A tryptophan, the only one in the binding site, lay on a strand of the target, an IrrE N-terminal-like domain-containing protein from Microbacteriaceae. Around it were a hydrophobic patch and polar loops, one carrying a pair of arginines.

Target sequence: MTKPGGYNPFEHAERLGIQIVYRRLTTSNGLWVPDLHAIFLQPRMRAVHERSVLAHELGHACLGHRHSTPKLERQADHFAARHLIDPQHLDYVRRTSSDPNVWANEVGVTLNLLEVFLKSA

Starting nanobody: DVQLVESGGGLVQPGGSLRLSCVASGFTFSSFNMGWVRQAPGKGLEWVSEILPNGNTDYADSVKGRFAISRDNAKNTLYLQMNRLKPEDTAVYYCARGESEGYKVGYAGQGTQVTVSS

The two are predicted to dock like this:
Amino acid sequence: MTKPGGYNPFEHAERLGIQIVYRRLTTSNGLWVPDLHAIFLQPRMRAVHERSVLAHELGHACLGHRHSTPKLERQADHFAARHLIDPQHLDYVRRTSSDPNVWANEVGVTLNLLEVFLKSA
Amino acid sequence: DVQLVESGGGLVQPGGSLRLSCVASGFTFSSFNMGWVRQAPGKGLEWVSEILPNGNTDYADSVKGRFAISRDNAKNTLYLQMNRLKPEDTAVYYCARGESEGYKVGYAGQGTQVTVSS
Repeated sequence: MTKPGGYNPFEHAERLGIQIVYRRLTTSNGLWVPDLHAIFLQPRMRAVHERSVLAHELGHACLGHRHSTPKLERQADHFAARHLIDPQHLDYVRRTSSDPNVWANEVGVTLNLLEVFLKSA
Repeated sequence: DVQLVESGGGLVQPGGSLRLSCVASGFTFSSFNMGWVRQAPGKGLEWVSEILPNGNTDYADSVKGRFAISRDNAKNTLYLQMNRLKPEDTAVYYCARGESEGYKVGYAGQGTQVTVSS
């Protein structure tokens, strides 16, 4: 579920013509396959995790990645964090709670992506 | 460079059989999940089957019991044996390199056409 006016990674994939193929994956929750112009996703993820994973894979797609290295994974995480997290919403939530897990849940991302956002902000 | 080259497609009658091959190069074949993905005319991509480095296999329900995936690590080759073919199996079949530890971007070949028609 997305908030009004916020980033929707499913709509973003649609605009890019990227097909989403649900398939059980063994070591990851998402896989960008540039030759097929497709993202494979682990089925039955919680919505917060699914949004976060899809935005990460869209990071690989938008940045033109054809490999995976620790650097390229960090770039995809930065892409996801910057697109998914509304700074004003996060600021509001931080004023009403001191628990980072509450912040991540309220802005709708994984704790990892929240941490990526906070370190780059 | 990673390369995946599919072959073995063709025209076959319903009930017939075909064996697809995919020769891989440019990576340690035995370390990766390998699989088949297909696209029927006018349709989206559909995952078909996967085989893991340990030999475990998995199949889409639509092909289970009719298709058999296998690999020959010595020849860097992935196979798909397709039996009891139906018109619904008509598609371009792509060989895909899936995930391995530390490798989270996939690759696919150019595809091979399978046409099941009377």

Nothing was tested at the bench: the structures and every effect on binding were computed. Residues are numbered sequentially along each chain, not by an antibody scheme.

At the start, G106 in the binder's third variable loop, CDR3, formed a backbone-to-backbone hydrogen bond with that tryptophan, W32. Binder E99 hydrogen-bonded to the target's T26–S28 loop, while binder E50 and D58 made salt bridges to the target's R23–R24 pair. The binder's framework residues V37, L45 and Y94 rested against target L36.

## Variant 1: D58Q, G106R

With D58Q and G106R, the nanobody was predicted to bind far worse, and the starting sequence remained the working design. Glutamine removed the charge that had attracted target R23 and R24, while arginine added bulk beside target W32. The complex could not be modelled reliably, so either explanation was tentative.

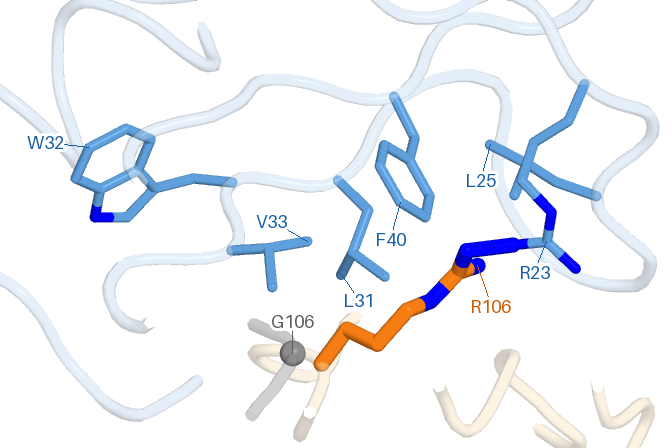
G106R near target L31, W32 and V33, with the old side chain gray, the new one orange and target residues blue. The close-ups each come from a single predicted structure, whose polar contacts are dashed; the text follows the consensus of the predictions, so the two can differ.

## Variant 2: P53T, D58E, K104F

Together, P53T, D58E and K104F were predicted to be neutral and were not kept. Binder position 53 had no steady contact either way. E58 lost the aspartate's salt bridges, whereas F104 settled against target S28 and E73, which lysine had only grazed. Loss and gain may have cancelled.

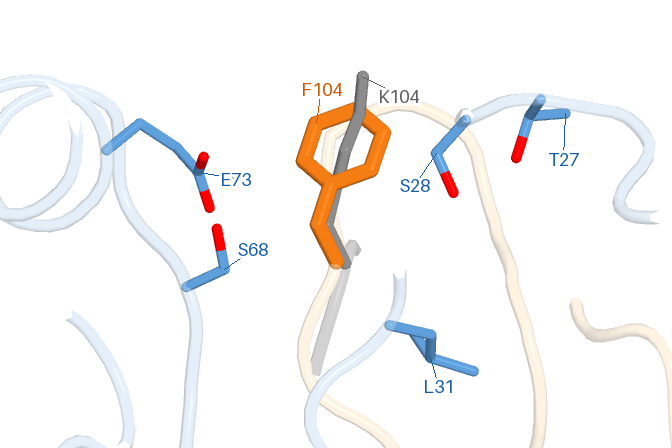
K104F beside target S28, S68 and E73.

## Variant 3: G106W, Y107D

The CDR3 replacements G106W and Y107D made the modelled interaction much weaker. The original residues had hydrogen-bonded to the backbone of target W32 and R66, respectively. No dependable arrangement emerged afterward, perhaps because tryptophan crowded the backbone pairing.

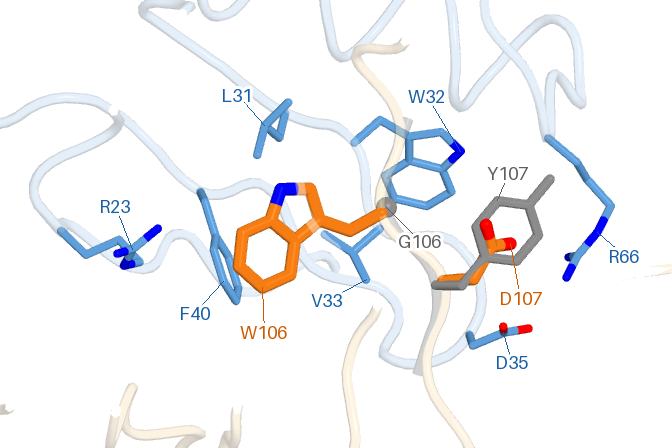
G106W and Y107D near target W32, D35 and R66.

## Variant 4: G106I

On its own, G106I was predicted to impair binding. The binder's placement became uncertain, but this time the loss belonged to one replacement. Glycine, lacking a side chain, probably allowed a close approach to target W32 or a backbone shape that isoleucine disfavored.

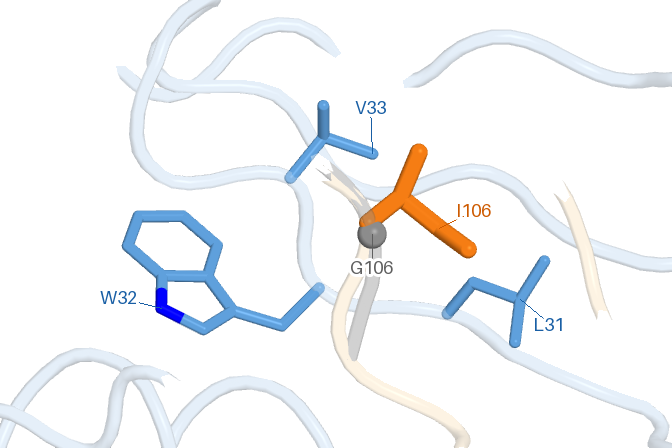
G106I beside target L31, W32 and V33.

## Variant 5: Y103H

Y103H, also in CDR3, was predicted to improve binding and entered the working design. Both tyrosine and the smaller histidine merely brushed target S68, so the contacts did not explain the gain.

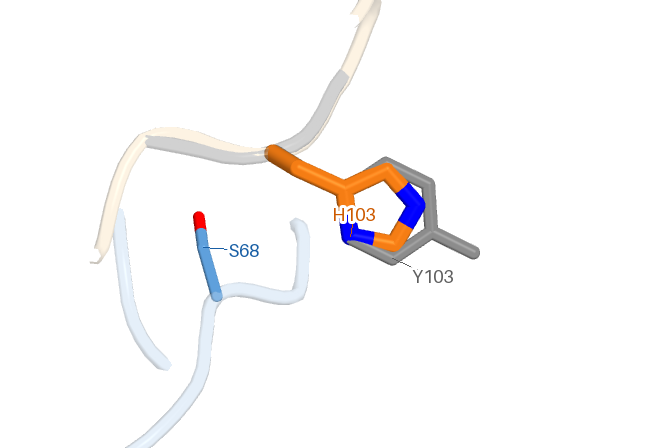
Y103H next to target S68.

## Variant 6: E50P, G98S, Y107A

The modelled interaction got stronger with E50P, G98S and Y107A, and all were carried forward. Proline gave up the salt bridge to target R23, but the new serine at the base of CDR3 hydrogen-bonded to that arginine. Alanine lost the bond to target R66. Meanwhile, binder H103 came to rest on target H67 and S68, and binder K104 bonded to target T27, although binder E99 lost some contacts. CDR3 may have settled more favorably, but no single replacement could be credited.

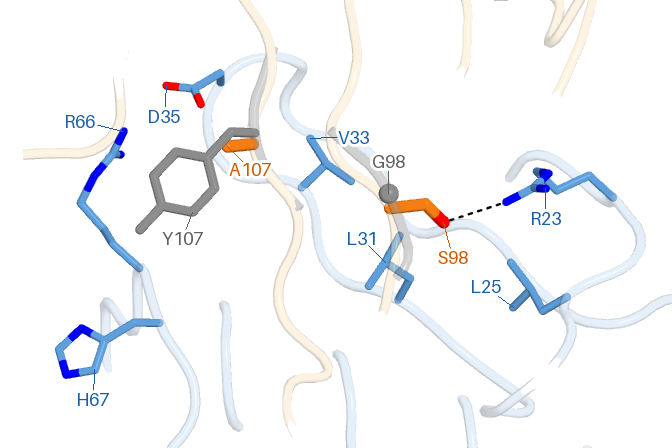
Y107A and G98S with target R23, V33, D35 and R66.

## Variant 7: N33D, S98G, G106T

Combining N33D, S98G and G106T was predicted to be highly deleterious. In the binder's CDR1, D33 preserved the hydrogen bond to target T26, but glycine at 98 lost the one to target R23. T106 still paired with target W32 and also touched V33, while binder H103 and K104 lost their recent gains, suggesting a displaced loop.

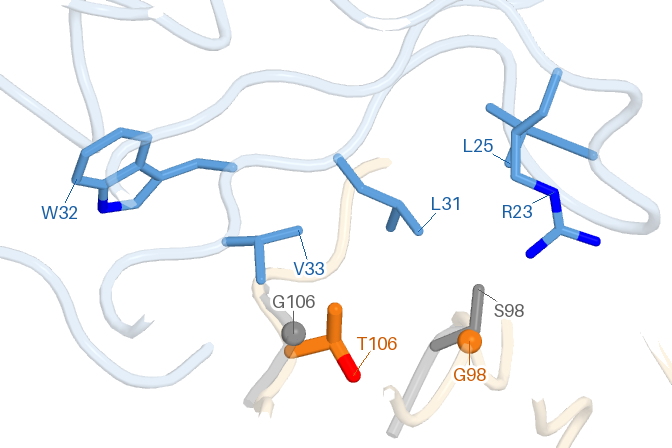
G106T and S98G near target R23, W32 and V33.

## Variant 8: P50D, H103Q

P50D with H103Q was predicted to be beneficial, and both joined the working design. Where proline had hardly reached target R23, aspartate formed salt bridges with both R23 and R24. Glutamine retained histidine's contact with target H67 and its bond to the S68 backbone, adding a bond to that serine's hydroxyl. Binder L52 and N56 also engaged target R24. Better charge matching and hydrogen bonding could each have contributed.

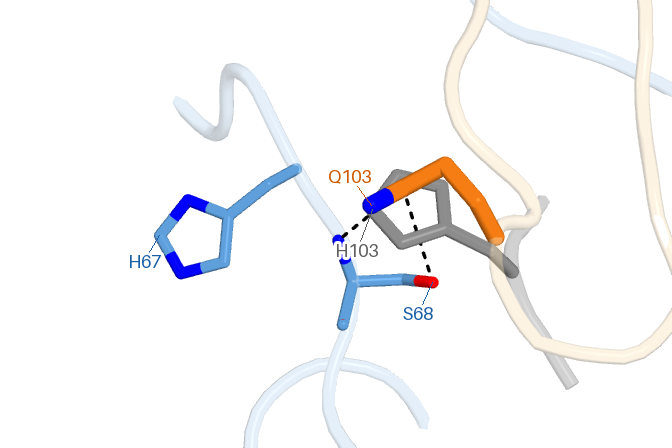
H103Q beside target H67 and S68.

## Variant 9: S98I, G106Y

The variant carrying S98I and G106Y was predicted to bind much worse. Serine had sat lightly among target R23, L25, L31 and F40, with glycine paired to target W32. The larger side chains may not have fitted, though no trustworthy complex was available to show this.

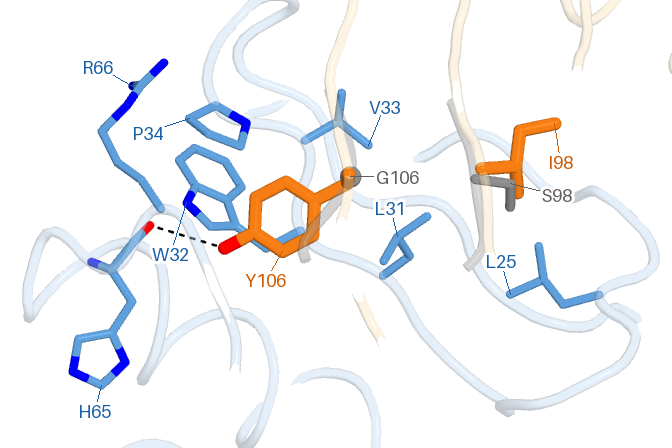
G106Y and S98I among target L25, L31, W32 and V33.

## Variant 10: E101N, G106W

E101N and G106W sharply weakened the modelled interaction. Binder position 101 lost only a faint contact with target T27. Tryptophan spread across target L31–P34, H60 and R66–S68 and still bonded to the W32 backbone, but binder D50 and L52 let go of target R24. Extra local contact apparently came at the expense of the fit elsewhere.

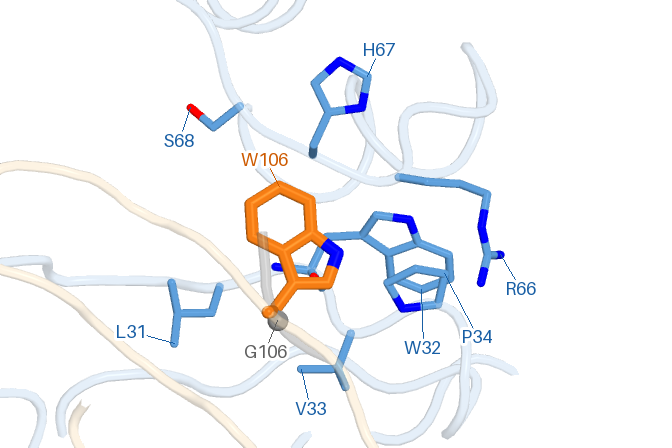
G106W with target L31–P34 and R66–S68.

## Variant 11: Q103D, K104H

The neighboring replacements Q103D and K104H were predicted to be harmful. The shorter aspartate lost glutamine's hydrogen bonds to target S68. Histidine gained a backbone bond to target W32 but gave up lysine's bonds to target T27, and binder N56 released target R24. The new bond seemingly did not repay these losses.

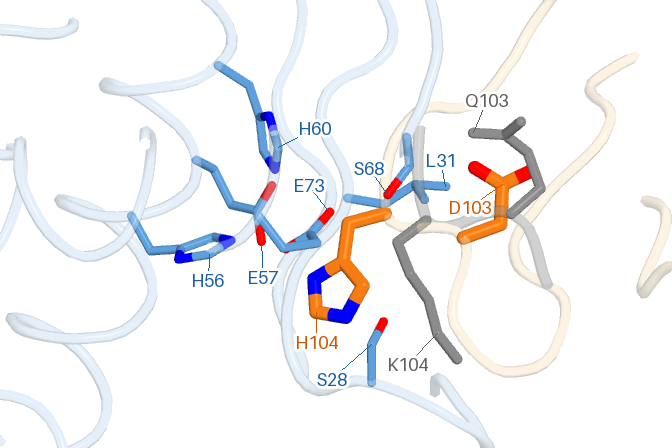
K104H and Q103D near target S28, S68 and E73.

## Variant 12: G102H

G102H left predicted binding about the same and was not adopted. Either residue only skimmed target S68, so this CDR3 position probably had spare room but little to grip.

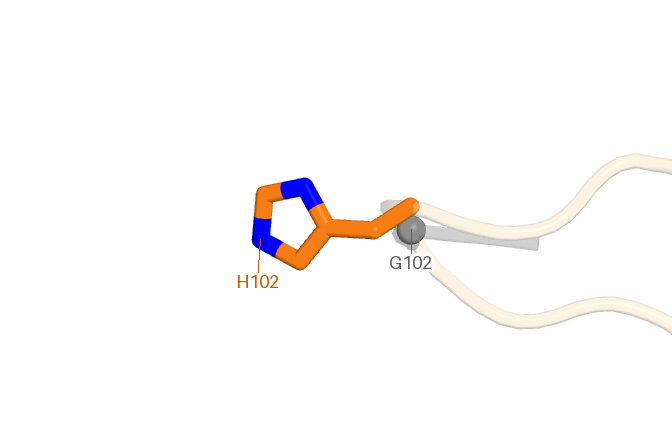
G102H, with no target residue close enough to be drawn.

## Variant 13: L52D, G106S

Pairing L52D with G106S was predicted to impair binding severely. In CDR2, leucine had lain against target R24 and T26; aspartate made no lasting contact, despite the nearby positive charge. Serine kept the backbone bond to target W32, but binder D50 lost its salt bridge to target R24. Either replacement could have been responsible.

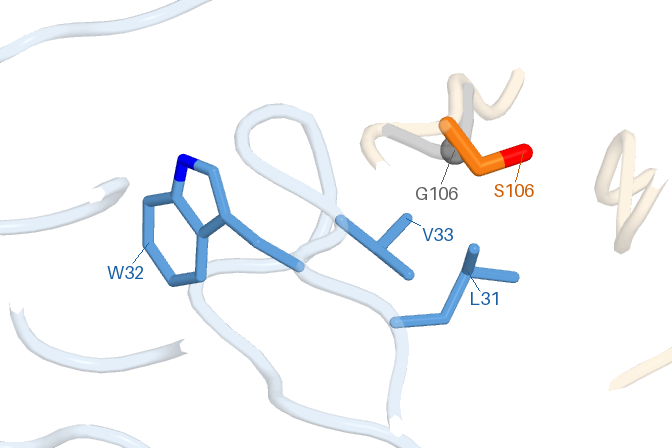
G106S beside target L31, W32 and V33.

## Variant 14: S98K, E99K, S100L

The modelled interaction became far weaker with S98K, E99K and S100L. Binder E99 had hydrogen-bonded to target T26 and T27, and the S100 backbone to T27. The variant could not be placed with confidence. Plausibly, lysine could not replace glutamate as a hydrogen-bond acceptor, and the added positive charge repelled target R23.

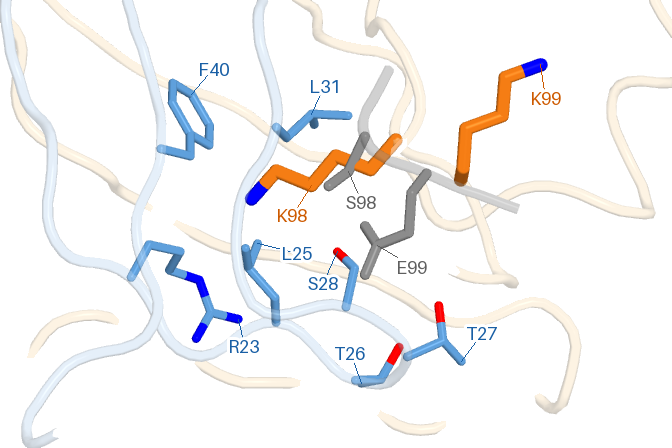
E99K and S98K near target R23, T26 and T27.

## Variant 15: L52Q, S98I, V105Y

With L52Q, S98I and V105Y, the design was predicted to bind worse. Glutamine loosened leucine's contact with target R24 and T26, while isoleucine gained contact with target L31. Valine had nestled among target W32, P34, H60, R66 and H67; tyrosine retained only R66 and H67, suggesting that it was too large for the recess.

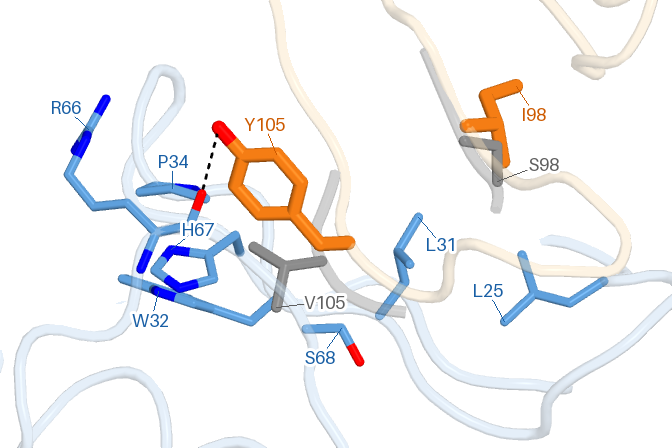
V105Y and S98I with target L31, W32, R66 and H67.

## Variant 16: N33E, D50F, S98K

The set N33E, D50F and S98K was predicted to be very harmful. Glutamate kept the bond to target T26 and gained a salt bridge to target R23. However, phenylalanine erased D50's salt bridges, and lysine brought a like charge close to that same arginine. The overall charge match probably suffered.

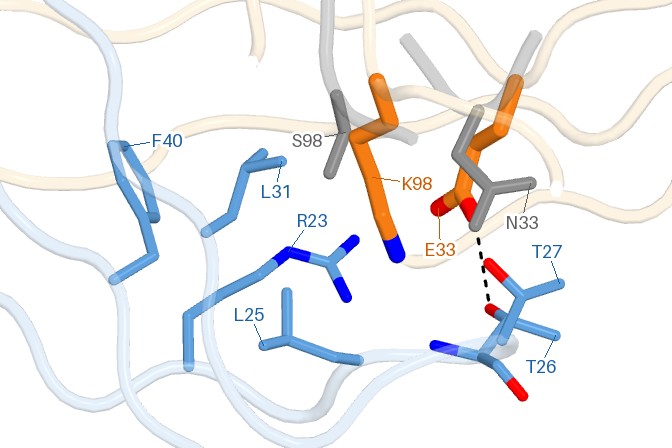
S98K and N33E near target R23, T26 and L31.

## Variant 17: D50T, S98T, G106R

Predicted binding fell steeply with D50T, S98T and G106R. These removed the acid facing target R23 and R24 and added bulk near target L31 and W32. Without a reliable model of the complex, the new contacts remained unknown.

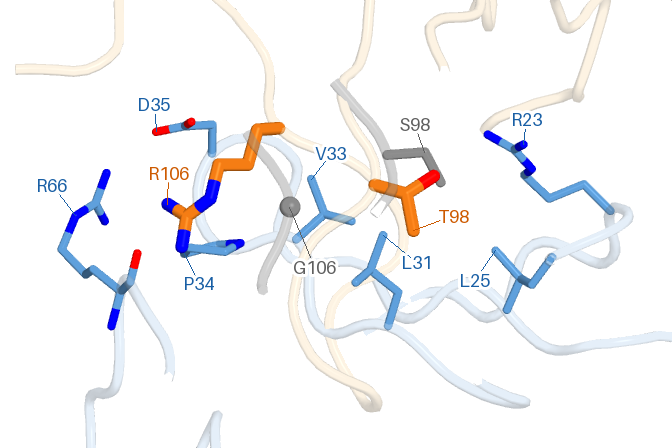
G106R and S98T, laid onto the earlier design's pose, near target R23, L31 and V33.

## Variant 18: L52H

The single replacement L52H was predicted to be deleterious. Histidine stayed against target T26 but lost R24, and binder D50 and N56 also lost bonds to that arginine. Leucine's nonpolar surface may have held the arginine's long side chain in place for its polar partners.

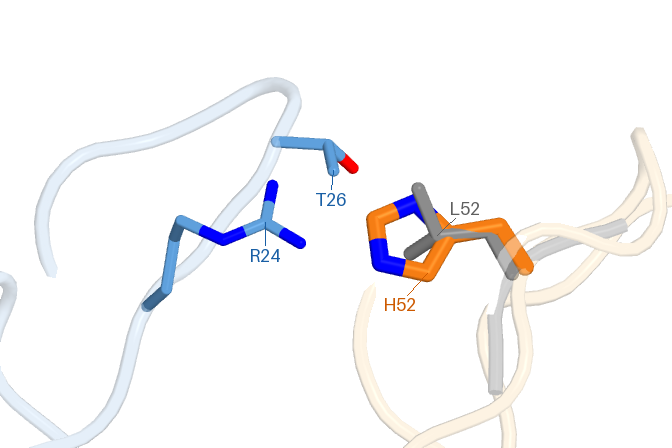
L52H beside target R24 and T26.

## The resulting design

Variant 8 was the best overall. It carried E50D, G98S, Y103Q and Y107A relative to the starting nanobody and was predicted to bind far better, with a confidently modelled interface.

Final sequence: DVQLVESGGGLVQPGGSLRLSCVASGFTFSSFNMGWVRQAPGKGLEWVSDILPNGNTDYADSVKGRFAISRDNAKNTLYLQMNRLKPEDTAVYYCARSESEGQKVGAAGQGTQVTVSS

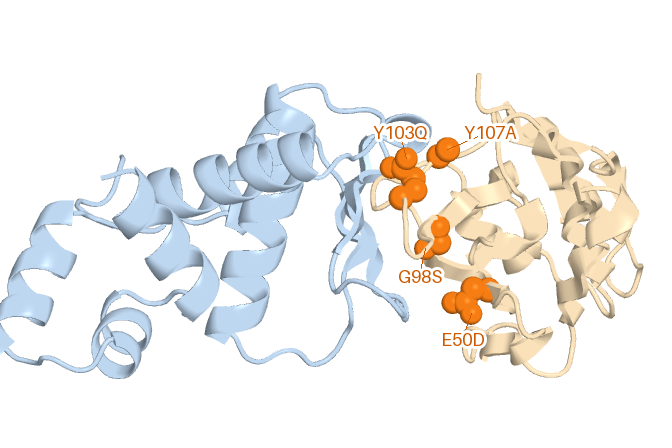
The whole final complex, with the target pale blue, the binder pale orange and side chains that differ from the start as orange spheres.

## What the predictions favored

Facing target R23 and R24, the predictions favored aspartate at binder position 50, supported by leucine at 52 and asparagine at 56, with a small serine at 98. Binder N33, E99 and K104 supplied hydrogen bonds to target T26 and T27, and a neutral, polar glutamine at 103 suited target S68. The evidence for D50, S98, Q103 and A107 came only from combined replacements.

Around target W32, the preferred binder residues were a compact hydrophobic valine at 105 and glycine at 106. Every variant replacing that glycine was predicted to bind worse, although only G106I isolated the effect. The binder's V37, L45 and Y94, never varied, covered target F40, V21 and L36, respectively.

The predictions argued against any side chain at binder position 106, polar replacements at 52 and, less directly, positive charge at 98 or 99 and bulk at 98 or 105.